User: The target is a calponin-homology (CH) domain-containing protein from Amphimedon queenslandica.

Target sequence: MSSLVEEMESKTSLDAEWKRIQEKTFTRWCNEQLKYREIVLSDLAEGLSNGVNLIHLLELLSTKPLGRYNKKPRVHAQRMENVDMALNFITKIEKIRLVNIGSGDIVGGNKKLILGLIWTLILHYQINLGLGLNDKSKNQKMSAKKALLGYINSKIPEKNIKDFTSDWNDGTAVAALVDGIAPGLCPEAETMDPKDALANAQHAMKLAEDWLSVPMNYRIM

Starting nanobody, numbered sequentially along the chain: QVQLQESGGGLVQAGGSLRLSCAASGRIFITLLDGWYRQAPGKERELVATIDFRGRTKYADSVRGRFTIARDNAKNTVYLQMNSLNPEDTAVYYCNALAYPNPDGPAEDYWGQGTQVTVSS

Reply: None of these binders has been made or tested, so every structure and binding effect is a prediction.

User: Say we change the binder's L to Q at position 32, D to Q at 52 and Y to E at 100. Gain, loss, or no real change in binding?

Reply: A large predicted loss, so the starting design stays the lead. Originally, L32 in CDR1 rests against the target's E59, D52 in CDR2 grazes its T63, and Y100 in CDR3 lies against and hydrogen-bonds to its helical R37 and E59. The variant cannot be placed reliably. Trading the ring for a negative charge near E59 may hurt, but the three changes cannot be separated.

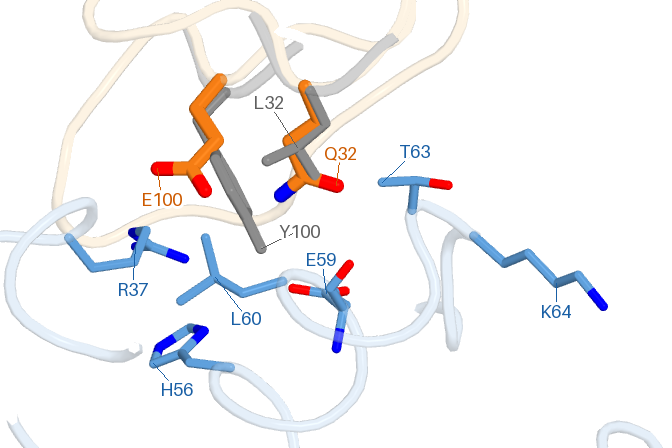
Y to E at 100 and L to Q at 32 are overlaid on the earlier pose, with old side chains gray, new ones orange, and target residues including R37 and E59 blue. Only one of the repeated predictions is pictured each time, with dashes for its possible hydrogen bonds; a bond that most other predictions lack is treated as absent in the text.

User: What is the expected outcome of K to N at position 58?

Reply: Likely improved, and this variant becomes the current lead. Neither residue at this CDR2 position keeps a lasting contact with the target, so the contacts don't explain the gain.

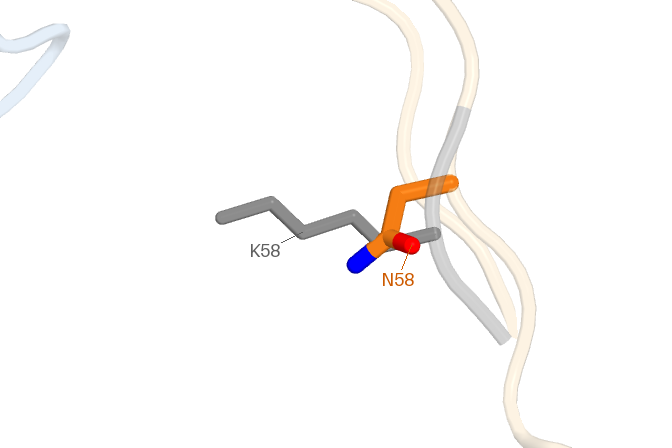
K to N at 58 is shown, with no target residue near enough to draw.

User: Does R to S at position 54 make the binder stickier?

Reply: No, it is predicted to be far less sticky, and the change is dropped. The binder's R54 reaches from CDR2 to hydrogen-bond with the target's Q33 and the backbone of its L60. With serine, no dependable binding arrangement emerges. Serine is probably too short to bridge those two helical sites.

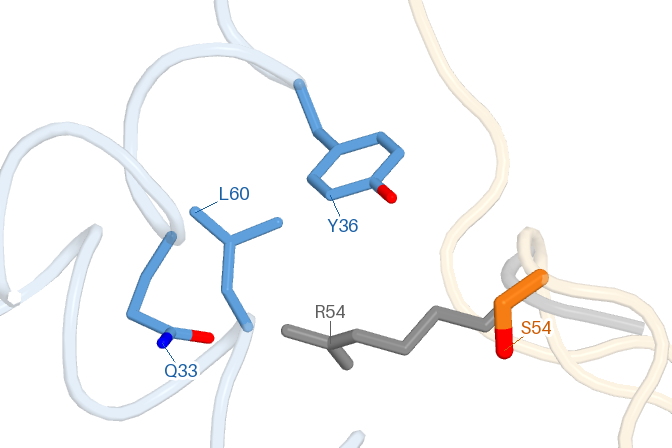
R to S at 54 is overlaid on the earlier pose beside target Q33, Y36 and L60.

User: Does D to S at position 52 reduce affinity?

Reply: Yes, predicted affinity falls sharply, so D52 stays. Aspartate and serine both just brush the target's T63, which leaves the loss unexplained. The aspartate might help hold CDR2 in shape.

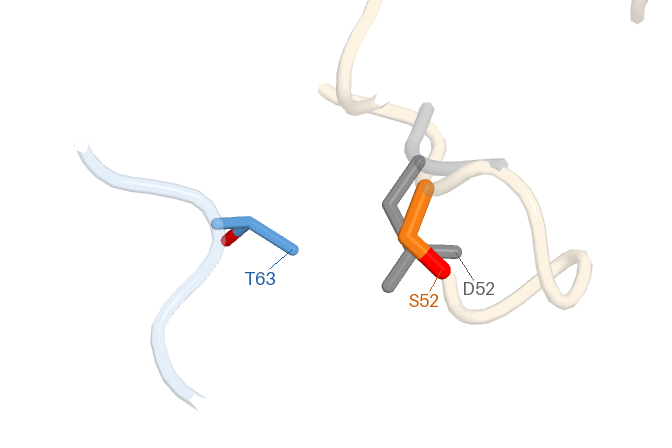
D to S at 52 is shown near target T63.

User: What happens with F to I at position 53, T to I at 57 and P to R at 103?

Reply: Binding probably stays level, and the current lead is unchanged. In CDR2, the binder's F53 nestles against the target's Y36, L60 and T63, while isoleucine reaches only Y36. Position 57 stays off the target. In CDR3, R103 keeps proline's backbone hydrogen bond to the target's R37 and adds a salt bridge to its E38. The new charge pair may offset the lost packing.

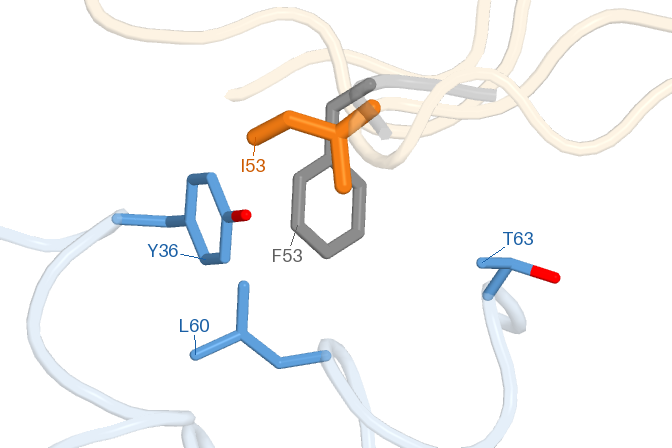
F to I at 53 is shown with target Y36, L60 and T63.

User: Say we put in F to W at position 53. Gain, loss, or no real change?

Reply: A large predicted loss, so F53 stays. Phenylalanine fits among the target's Y36, L60 and T63, whereas the tryptophan variant finds no convincing placement. The double ring is presumably too bulky for that space.

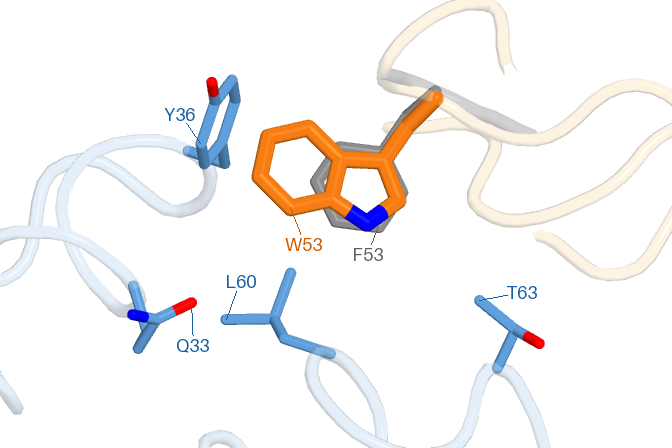
F to W at 53 is overlaid on the earlier pose among target Q33, Y36, L60 and T63.

User: How is F to L at position 53 expected to compare with the current lead?

Reply: Likely much impaired, and it is set aside. The phenyl ring's contacts with the target's Y36, L60 and T63 give way to an uncertain binding position. Leucine is hydrophobic too, so the site seems to need the ring's flat shape and size as well.

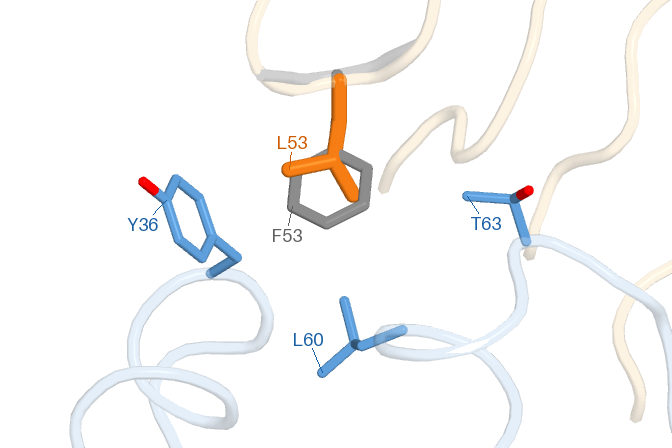
F to L at 53 is overlaid on the earlier pose beside target Y36, L60 and T63.

User: Is the binder stickier with F to D at position 29, R to E at 54 and G to Y at 105?

Reply: No, it is modelled as far less sticky, and none is kept. In the current lead, F29 in CDR1 leans on the target's R37, R54 bonds to its Q33 and L60, and the backbone of G105 in CDR3 hydrogen-bonds to its Y69. The variant has no trustworthy placement. Glutamate cannot donate arginine's hydrogen bonds, which fits the serine result, though the other changes may also contribute.

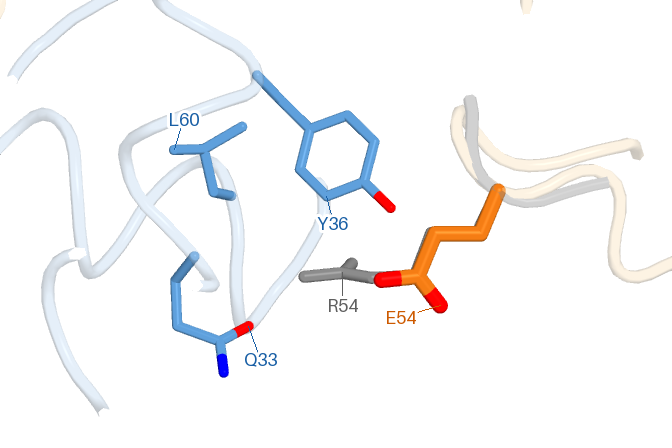
R to E at 54 is overlaid on the earlier pose near target Q33, Y36 and L60.

User: Does I to D at position 30 lower affinity?

Reply: Yes, it plainly lowers predicted affinity, so I30 stays. This CDR1 isoleucine sits against the target's R37. Aspartate only skims Y36 and R37, forming no salt bridge, and the binder's neighboring F29 loses its own contact with R37. An unpaired charge may unsettle this part of the loop.

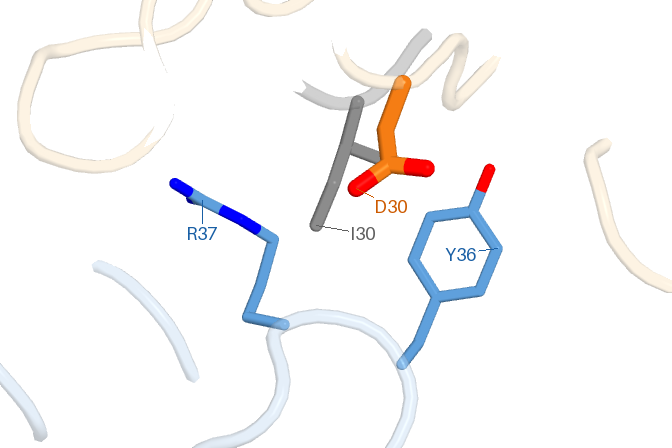
I to D at 30 is shown beside target Y36 and R37.

User: What happens when the binder carries L to F at position 33, Y to W at 100 and A to N at 107?

Reply: Binding probably deteriorates greatly, and the current lead stands. Beforehand, L33 in CDR1 contacts the target's T63, Y100 engages its R37 and E59, and A107 in CDR3 lightly touches its E59 and P65. Afterward, the binder cannot be positioned with confidence. All three side chains grow and tyrosine's hydroxyl disappears, so crowding or lost hydrogen bonds could be responsible.

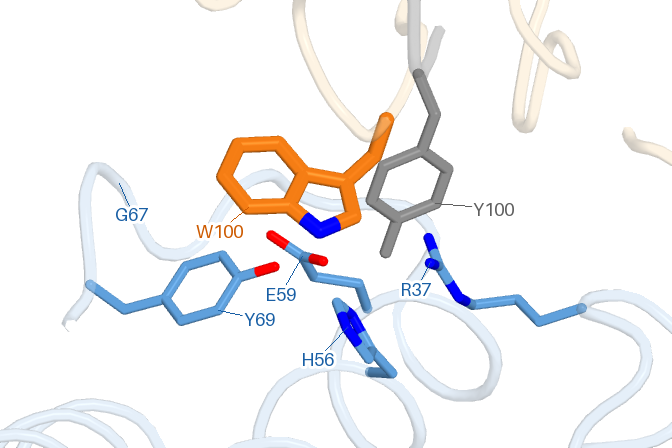
Y to W at 100 is overlaid on the earlier pose near target R37, H56, E59, G67 and Y69.

User: Say we combine T to I at position 57, L to G at 98 and P to R at 103. Gain, loss, or no real change?

Reply: A predicted gain, and all three enter the current lead. I57 stays clear of the target, and R103 again pairs with its E38 while keeping the backbone bond to R37. In CDR3, L98 lies along the target's loop at T63, K64 and P65, whereas glycine only grazes P65. Meanwhile the binder's L32 gains contact with T63, and its A107 settles against P65. Removing bulk may let these neighbors close in, but no single change can take the credit.

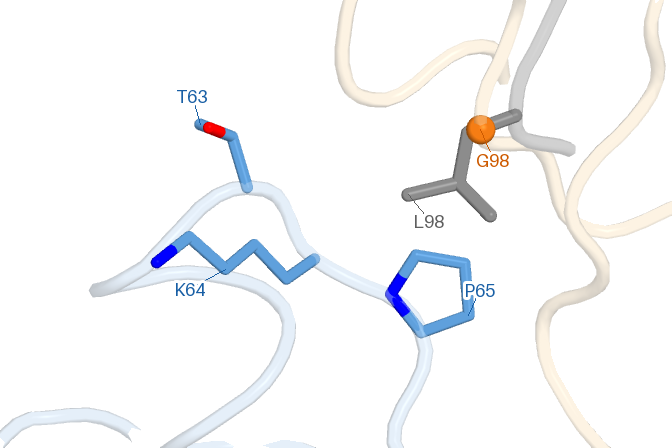
L to G at 98 is shown beside target T63, K64 and P65.

User: What outcome is expected for A to L at position 99?

Reply: Likely improved, making this variant the current lead. Neither side chain at this CDR3 position holds onto the target, but the binder's D109 now rests against the target's P65. Leucine may act indirectly by adjusting the loop's shape.

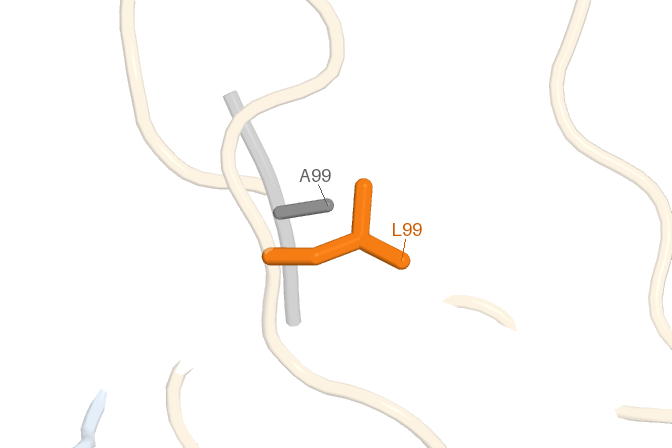
A to L at 99 is shown, with no target residue within drawing range.

User: Do I to T at position 30, R to I at 56 and G to L at 98 make it stickier?

Reply: No, it is predicted to be plainly less sticky, and none is carried forward. T30 trades contact with the target's R37 for a hydrogen bond to the backbone of its Y36. In CDR2, I56 loses arginine's contact with the target's L129. L98 again covers the target's T63, K64 and P65, and the backbones of the binder's G105 and A107 gain bonds to R37 and E59, respectively. However, the binder's L32 and D52 come away from T63, and its R54 loses the bond to Q33. The new contacts apparently fail to make up for a loosened grip by CDR1 and CDR2.

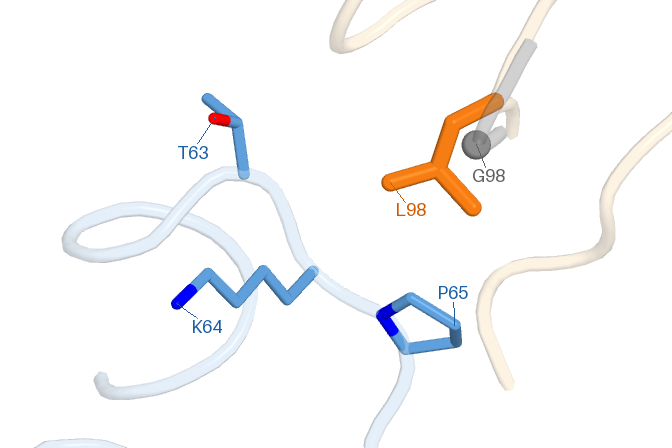
G to L at 98 is shown with target T63, K64 and P65.

User: Does I to T at position 30 reduce affinity on its own?

Reply: No, predicted affinity is about the same, and the current lead keeps I30. Threonine only brushes the target's Y36 and R37, and the binder's D109 leaves P65. Close packing at 30 therefore seems dispensable, with a neutral, branched residue tolerated better than aspartate. The previous variant's loss more likely involves position 56, 98 or the combination.

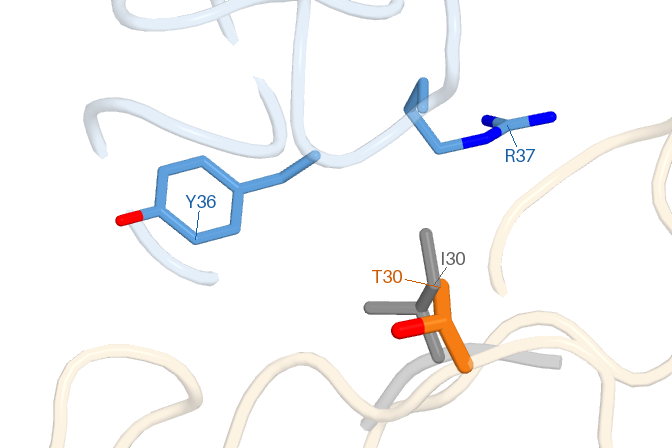
I to T at 30 is shown near target Y36 and R37.

User: What happens to binding with F to I at position 53 alone?

Reply: It probably deteriorates, plainly so, and F53 is retained. Isoleucine again keeps the target's Y36 but loses L60 and T63. This suggests that the accompanying changes masked its cost in the earlier variant.

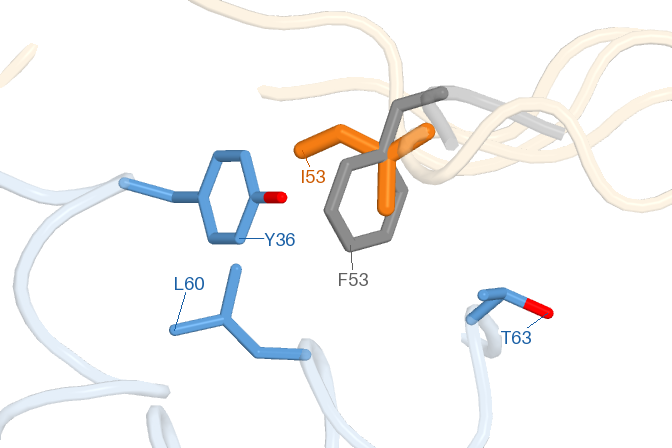
F to I at 53 is shown among target Y36, L60 and T63.

User: Which design comes out best, and what does this target want?

Reply: The best design carries T to I at 57, K to N at 58, L to G at 98, A to L at 99 and P to R at 103. It is predicted to bind far better than the start, with a confidently modelled interface.

Its sequence is: QVQLQESGGGLVQAGGSLRLSCAASGRIFITLLDGWYRQAPGKERELVATIDFRGRINYADSVRGRFTIARDNAKNTVYLQMNSLNPEDTAVYYCNAGLYPNRDGPAEDYWGQGTQVTVSS

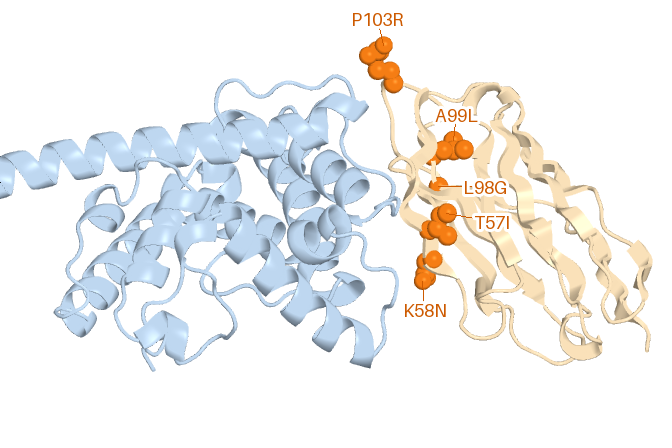
The final complex is shown with the target pale blue, the binder pale orange, and side chains that differ from the start as orange spheres.

The predictions favor a conserved CDR2: a phenyl ring at 53 against the target's Y36, L60 and T63, a long hydrogen-bond donor at 54 reaching its Q33 and L60 backbone, and aspartate at 52 despite its modest contact. In CDR1, the binder's hydrophobic F29 and I30 cover the target's R37, while L32 and L33 meet its T63.

In CDR3, the favored design keeps Y100 against the target's R37 and E59, places a positive charge at 103 by its E38, and has glycine at 98, with A107 and D109 against its P65. These three positions were only changed in combinations, so their individual value is less certain. N58 and L99 each improve predicted binding without steady contact of their own.

The predictions argue against tryptophan or aliphatic residues at 53, a short or acidic residue at 54, serine at 52 and aspartate at 30. They also disfavor combinations that add contacts in CDR3 while loosening those in CDR1 and CDR2.